Designing a nanobody against a ribonuclease P protein

How can a binder hold a surface where greasy and charged side chains sit side by side? This site, on the ribonuclease P protein component from Candidatus Yanofskybacteria, is mostly loop, with methionine, proline and leucine close to an aspartate, an arginine and lysines. Covering nonpolar atoms is generally favorable, while covering a charge without giving it a partner is costly.

All structures and binding outcomes here are computed, and none is measured.

Target sequence: MALSKQYRLKKDREFKSVFKNGKAFEANFLFIRIKPNGLKVSRFGIAAPSKIFKKAAARNAVKRTVTEALMADMDRIMPGYDVVVGFRKPPVEGSLIKNELLGILKKTKLI

Starting nanobody: DVQLVESGGGLVQPGGSLRLSCAASESIFRLYPMAWYRQGPGEQRELVAVINPAGLTIYADSVKGRFTISRDNAKNMVYLLMSNLRPEDTAVYYCNRIFREPWGQGTQVTVSS

A model of the two together, with the target as the first chain:
């Protein structure tokens, strides 16, 4: 399942802007970077580097898990932000991704 | 069972003030960002202001500095204090969650001399 187009942060300049002008928050294996975007829907980019996830299938699986978690709670997430969700290291188990994502969203008050 | 009741609209002169109220169910209020939208004649509904349960707020550029969204957790109420009103603020104002139907009846705000 992919994020619908309106919720995707797709262009390289948009990613650069989030890293340059946004705030960073870290958890165990995830991080997020957050930048206000006005009164638009929140848009998400997912960073699952090949350095961390060497197999394409593994990268796609963790991206899908993040996408599903975001879509399941999109109506609870504060609009108006560009957000990059990234991996600092591989999760011990893919089932942990949703809870850590929700935790970091709560810590940052986006939920 | 979503229940959203808007009130507080009326006719006001330019430069005037109004406070809109939105009563919401406890489950919606505690979990979701609440927003005020407005829709002028023949226009699409537009987002005006948002407040979430943590108290974070955002505003459309057209209303920044003039409108204030707030919440009362004891009453499950969301408010929109509108100051320095202009004719272009004339619209039906709706309260809702983000990206959700149904809509309430709304409350009419008319700004005219």
């Amino acid at each position: 399942m992919a994020l619908s187009k309106q919720y995707r942060l797709k262009k390289d300049r948009e990613f650069k802007s989030v890293f340059k002008n946004g705030k960073a928050f870290e958890a165990n294996f995830l991080f997020i970077r957050i930048k206000p975007n006005g009164l638009k829907v929140s848009r998400f980019g997912i960073a699952a580097p090949s350095k961390i996830f060497k197999k394409a299938a593994a990268r796609n699986a963790v991206k899908r898990t993040v996408t599903e978690a975001l879509m399941a709670d999109m109506d609870r997430i504060m609009p108006g932000y560009d957000v990059v969700v990234g991996f600092r290291k591989p999760p011990v188990e893919g089932s942990l991704i949703k809870n850590e994502l929700l935790g970091i969203l709560k810590k940052t008050k986006l939920i | 069972d979503v229940q959203l009741v808007e009130s507080g609209g009326g006719l006001v002169q330019p430069g005037g003030s109004l406070r809109l109220s939105c009563a919401a169910s406890e489950s919606i209020f505690r979990l979701y960002p609440m927003a005020w939208y407005r829709q002028g004649p023949g226009e699409q509904r537009e987002l005006v202001a948002v407040i979430n349960p943590a108290g974070l707020t955002i505003y459309a550029d057209s209303v920044k500095g003039r409108f204030t969204i707030s919440r009362d957790n004891a009453k499950n109420m969301v408010y929109l204090l509108m100051s320095n009103l202009r004719p272009e603020d004339t619209a039906v104002y709706y309260c809702n969650r983000i990206f959700r139907e149904p809509w309430g009846q709304g409350t009419q705000v008319t700004v005219s001399s």

Residues are numbered sequentially along each chain, without an antibody numbering scheme. Every edit is in the binder, and each candidate is made from, and compared with, the best design so far, initially the starting nanobody.

1. What does L56G + T57N + I58P do in CDR2? Leu56 rests on target Met78 and Tyr81, Thr57 grazes Met78, and Ile58 lies against target Leu39, Met78 and Pro79. Predicted binding is much weaker, with no reliable pose. Lost nonpolar cover or a distorted backbone could be responsible.

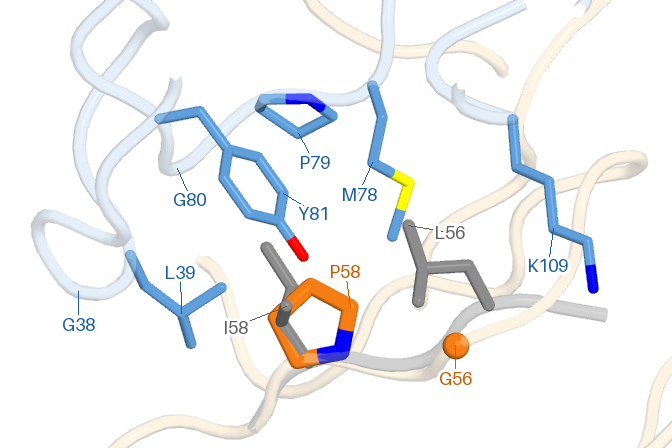
I58P and L56G are laid onto the earlier pose near target Leu39, Met78, Pro79 and Tyr81, with old side chains gray, new ones orange and target residues blue. Each close-up shows one of several predicted models, with close polar atoms joined by dashes; a bond that most other predictions lack is treated as absent in the text.

2. How do the charge changes of Y59D + I98R + R100E fare? Tyr59 in CDR2 brushes target Leu39, while in CDR3 Ile98 packs against target Pro79 and Arg100 just reaches target Asp75. The candidate is predicted to bind far more weakly and cannot be placed with confidence. Glu100 may repel the aspartate, though the edits cannot be separated.

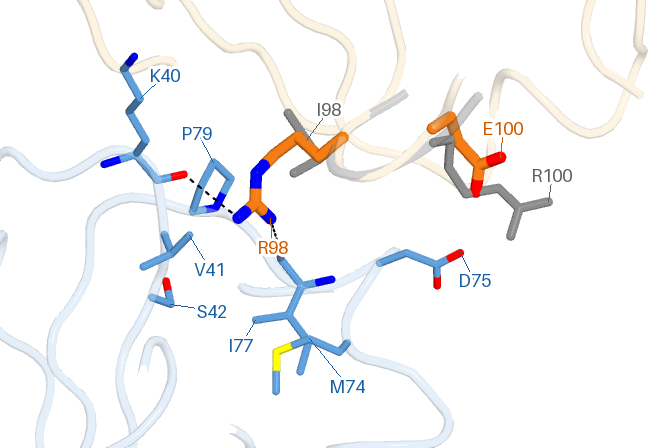
I98R and R100E are shown near target Asp75 and Pro79.

3. What follows from V50Y? Val50 in CDR2 sits against target Met78 and Pro79. Predicted binding is much weaker, and no dependable pose emerges. A tyrosine ring probably needs more room than this spot offers.

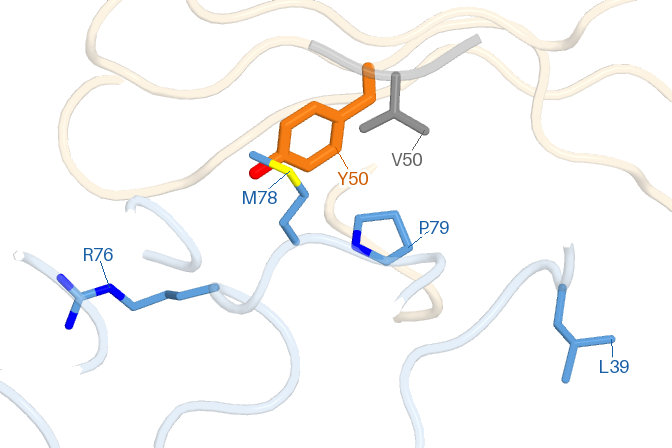
V50Y is shown beside target Met78 and Pro79.

4. How does an acid compare with a ring in Y32D? Tyr32 in CDR1 lies against target Asp75 and Arg76. Predicted binding is weaker. Asp32 forms a salt bridge with Arg76, and binder Arg100 now packs against Asp75, but these apparently do not repay the loss of the ring's broad contact.

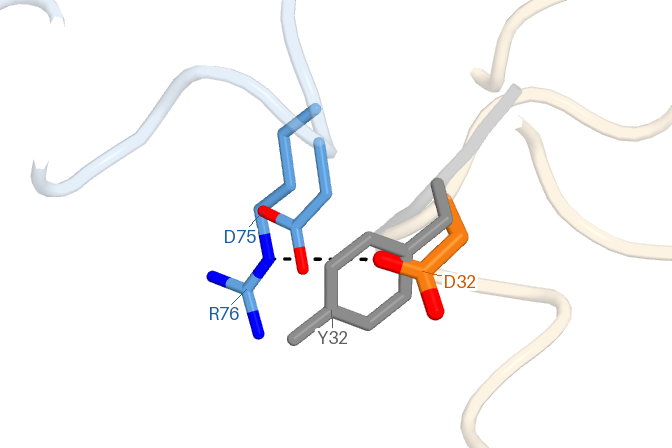
Y32D is shown with target Asp75 and Arg76.

5. What comes of Y32E + N52F + A54W? Tyr32 covers target Asp75 and Arg76. In CDR2, Asn52 touches target Met78 and hydrogen-bonds to the backbone of target Lys109, which Ala54 also contacts. The candidate is predicted to bind much more weakly, without a trustworthy pose. Phenylalanine cannot make that hydrogen bond, and two large rings may crowd the site.

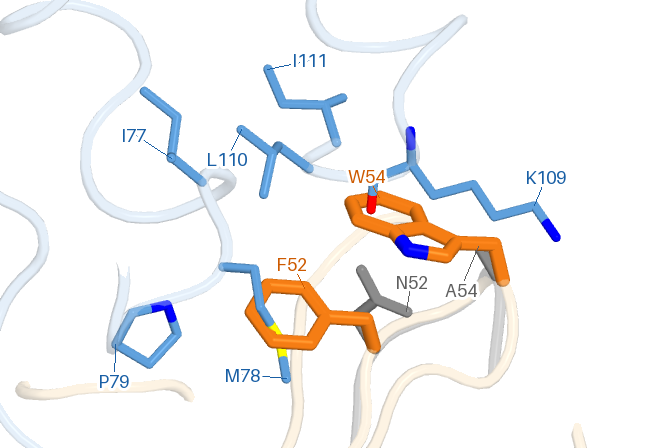
N52F and A54W are laid onto the earlier pose near target Met78 and Lys109.

6. How does the interface respond to P33I + T57V + I58W? Pro33 in CDR1 presses on target Arg76, Thr57 skims target Met78, and Ile58 meets target Leu39, Met78 and Pro79. Predicted binding is far weaker, and the pose is uncertain. All three replacements are nonpolar, so shape or loop geometry may be the problem.

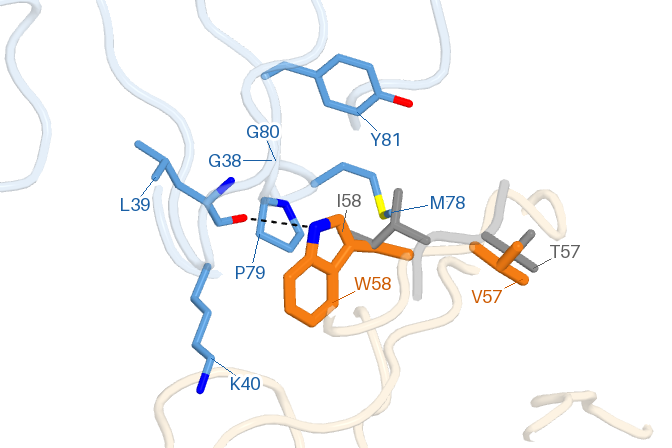
I58W and T57V are shown near target Leu39, Met78 and Pro79.

7. What does moving a side-chain branch do in I58L? Ile58 packs against target Leu39, Met78 and Pro79. Predicted binding is stronger, and this becomes the best design so far. Leu58 touches the same residues only lightly. Binder Leu56 gains packing on target Lys109 but loses it on target Tyr81, and binder Ile98 leaves Pro79. The contacts do not clearly explain the gain, though the loop may settle more comfortably.

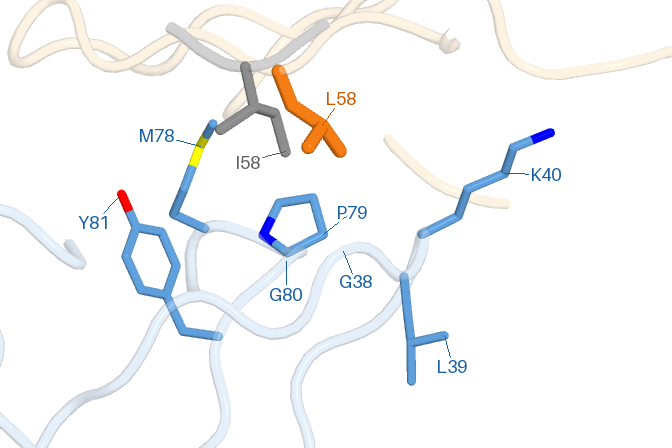
I58L is shown with target Leu39, Met78 and Pro79.

8. What is the effect of trimming a carbon with I98V? Ile98 now has no consistent contact with the target. Predicted binding is about the same, and the edit is not kept. Val98 only brushes target Asp75 and Pro79, which suggests that little rests on the missing carbon.

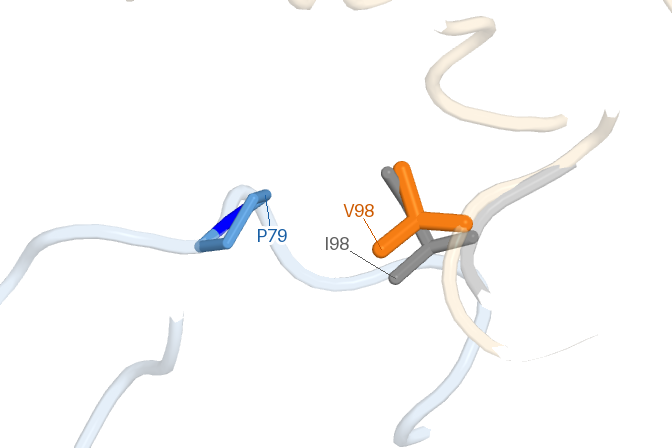
I98V is shown near target Pro79.

9. Where does N52T + A54E + R100Y lead? Asn52 touches target Met78 and bonds to the backbone of target Lys109, Ala54 rests on that lysine, and Arg100 now forms a salt bridge with target Asp75. The candidate is predicted to bind far more weakly, with no credible pose. Threonine may be too short for the hydrogen bond, but any of the edits could contribute.

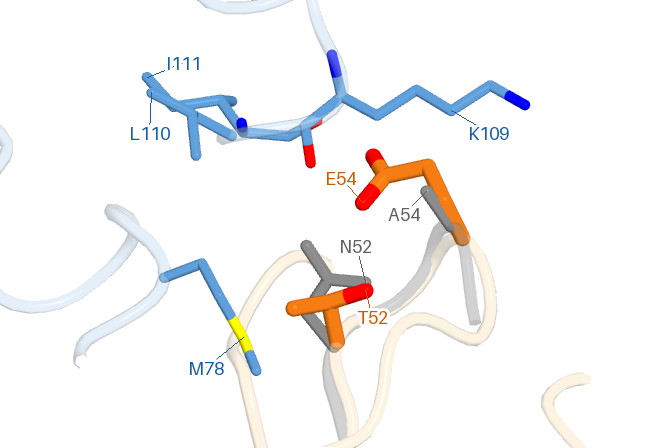
N52T and A54E are laid onto the earlier pose beside target Met78 and Lys109.

10. What happens with P33A alone? Pro33 packs against target Arg76. Predicted binding is much weaker, and the binder finds no convincing position. Proline's ring probably supplies both a fitted surface and a restraint on the CDR1 backbone.

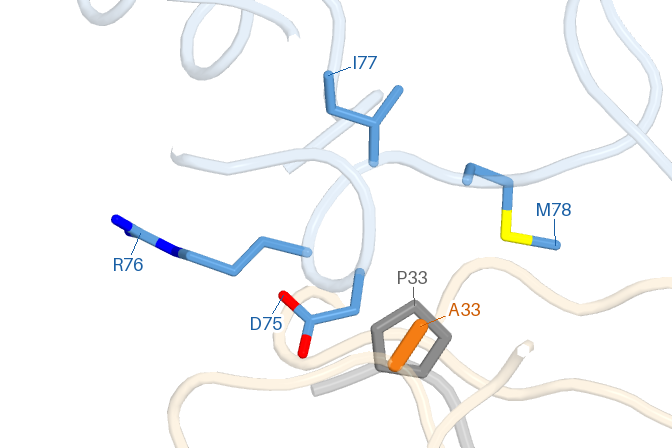
P33A is shown near target Arg76 and Met78.

11. How does a small polar residue fare in V50S? Val50 contacts target Met78 and Pro79. The candidate is predicted to bind much more weakly. Ser50 keeps both contacts, binder Pro33 now also meets those residues, and binder Leu58 reaches target Pro36, but the bridge from Arg100 to target Asp75 disappears. A hydroxyl likely suits this greasy patch poorly. With the tyrosine result, this points to a need for compact nonpolar bulk.

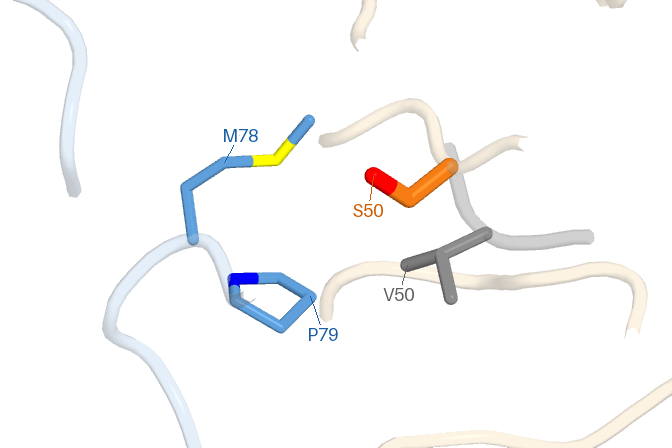
V50S is shown against target Met78 and Pro79.

12. What does M34L + I98V + F99N bring? Met34 in CDR1 and Ile98 make no lasting target contact, while Phe99 in CDR3 rests on target Val41. This candidate is predicted to bind more tightly, and all three edits carry forward. None of the new residues touches the target steadily, but binder Arg97 gains a salt bridge with target Asp75, and binder Leu56 regains target Tyr81. The effect seems indirect, perhaps through loop positioning. I98V alone changed little, and the other two edits are not separated.

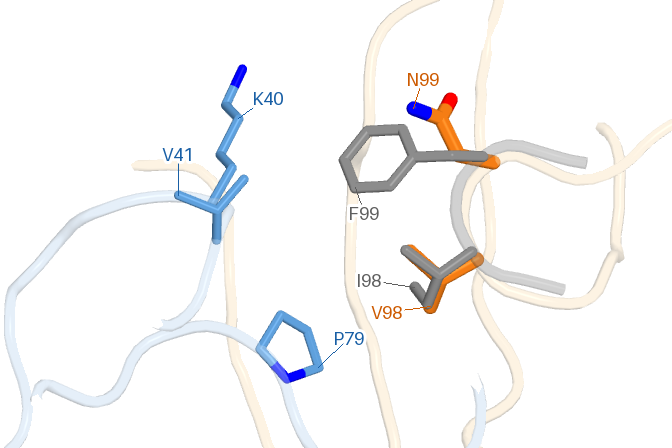
F99N and I98V are shown near target Val41 and Pro79.

13. What results from L31F + Y32L + R97W? Leu31 in CDR1 grazes target Arg76, Tyr32 covers target Asp75 and Arg76, and Arg97 in CDR3 pairs with Asp75. Predicted binding is far weaker. Phe31 still only grazes Arg76, Leu32 packs against Asp75 alone, and Trp97 has no stable contact, although binder Leu58 gains target Gly80. Losing both the tyrosine and the salt bridge is a plausible cause.

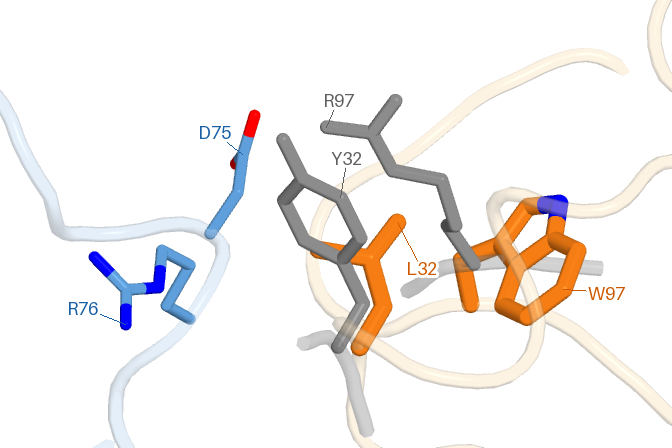
Y32L and R97W are shown with target Asp75 and Arg76.

14. What changes with Y32S, which keeps a hydroxyl without the ring? Tyr32 spans target Asp75 and Arg76. Predicted binding is much weaker. Ser32 hardly reaches Asp75, and binder Arg97 loses its bridge to that residue. The ring may help hold the arginine in place as well as making its own contacts.

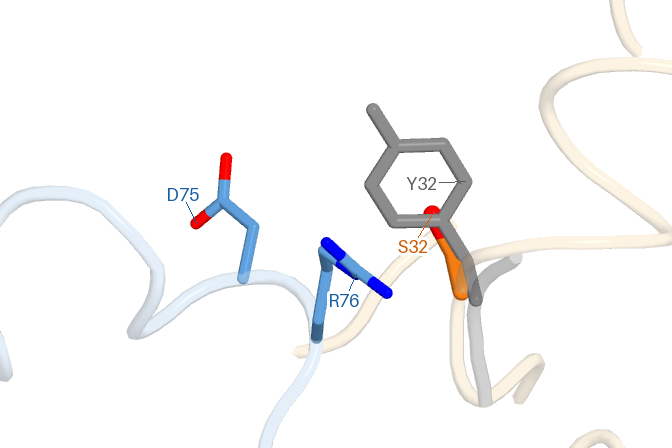
Y32S is shown beside target Asp75 and Arg76.

15. How does L31I + T57I + R100S compare? Leu31 lightly touches target Arg76, Thr57 lightly touches target Met78, and Arg100 forms a salt bridge with target Asp75. Predicted binding is essentially unchanged, so these edits are left behind. Ile31 packs against Arg76, Ile57 still skims Met78, Ser100 has no steady contact, and binder Asn99 gains a hydrogen bond to target Tyr7. Either the lost bridge matters little while Arg97 remains, or the gains offset it.

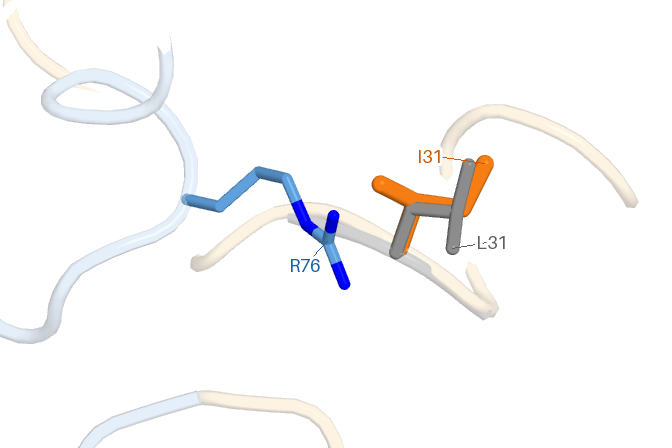
L31I is shown next to target Arg76.

16. What does an aromatic ring do in P33F? Pro33 sits against target Arg76. The candidate is predicted to bind far more weakly and has no reliable pose. Since smaller alanine and larger phenylalanine both do badly, proline's particular shape or stiffness seems to be what counts.

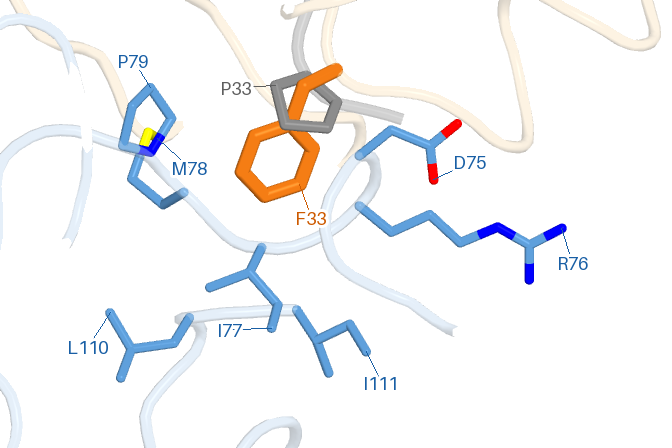
P33F is shown near target Asp75, Arg76 and Met78.

17. What about the short amide of Y32N? Tyr32 packs against target Asp75 and Arg76. Predicted binding is weaker. Asn32 makes only glancing contact with Asp75, and the bridge from binder Arg97 is lost. Asparagine is probably too small to stand in for the ring.

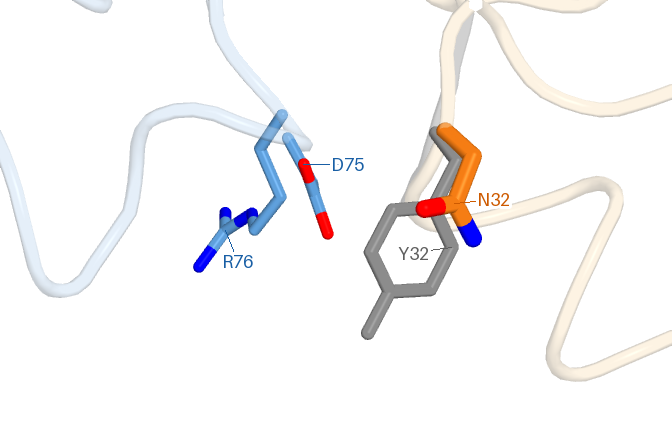
Y32N is shown with target Asp75 and Arg76.

18. And the longer amide of Y32Q? The edit again replaces the tyrosine lying across target Asp75 and Arg76. This candidate is predicted to bind much more weakly. Gln32 packs against Asp75 but not Arg76, and binder Arg97 again loses its bridge. Reach alone apparently cannot replace a flat ring, although the contacts do not explain why glutamine trails asparagine.

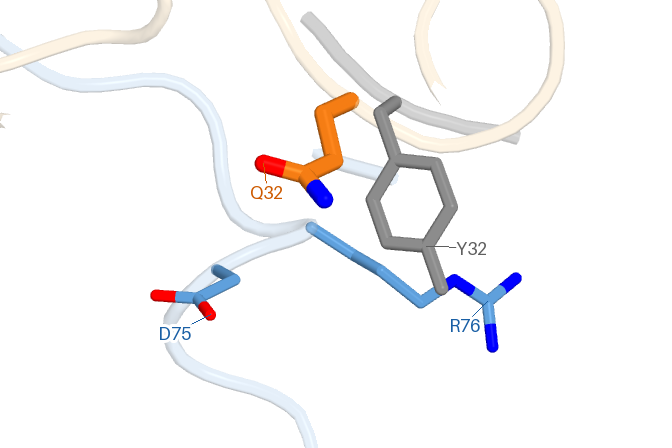
Y32Q is shown near target Asp75 and Arg76.

19. What is the result of Y32K + L56T + L58V? Tyr32 covers target Asp75 and Arg76, Leu56 rests on target Met78, Tyr81 and Lys109, and Leu58 brushes target Leu39, Met78 and Pro79. Predicted binding is far weaker, with no dependable pose. Lys32 may be repelled by Arg76, and the shorter CDR2 side chains may leave the nonpolar patch uncovered.

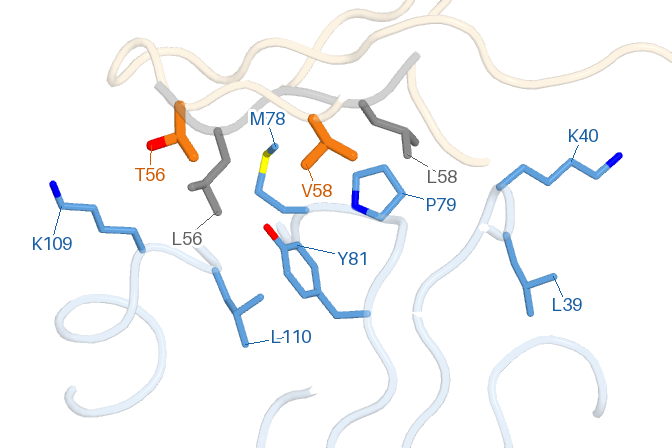
L56T and L58V are shown near target Leu39, Met78, Tyr81 and Lys109.

The best design overall is candidate 12, carrying M34L + I58L + I98V + F99N. It is predicted to bind much more tightly than the starting nanobody, and its modelled interface is confident.

Final nanobody: DVQLVESGGGLVQPGGSLRLSCAASESIFRLYPLAWYRQGPGEQRELVAVINPAGLTLYADSVKGRFTISRDNAKNMVYLLMSNLRPEDTAVYYCNRVNREPWGQGTQVTVSS

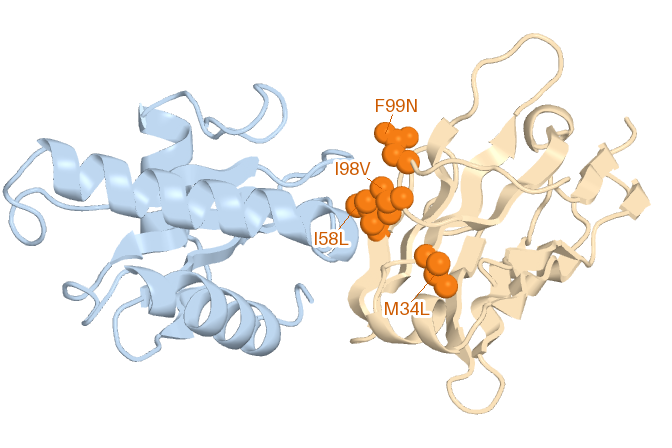
The whole final complex is shown with the target pale blue, the binder pale orange and the side chains that differ from the start as orange spheres.

What does this target want from a binder? At target Asp75 and Arg76, the predictions favor the broad ring of Tyr32 and the compact ring of Pro33, and every candidate replacing either is predicted to bind more weakly. They also favor a positive partner for Asp75. Arg97 and Arg100 both supply one, with Arg100 appearing replaceable, at least alongside other edits.

Around target Met78, Pro79 and Tyr81, the predictions favor modest aliphatic side chains: Val50, Leu56 and, at 58, leucine over isoleucine. Asn52 bonds to the backbone of target Lys109 while small Ala54 packs against that residue, although Asn52, Ala54 and Leu56 are only tested in combined edits. Framework Leu47, never edited, rests on target Lys40.

The predictions argue against a bulky ring or a small polar residue at 50, against losing the proline at 33, and against trading the ring at 32 for a polar side chain, even one that forms a salt bridge. They favor keeping this core intact and adjusting the residues around it, where even side chains with little target contact can influence the fit.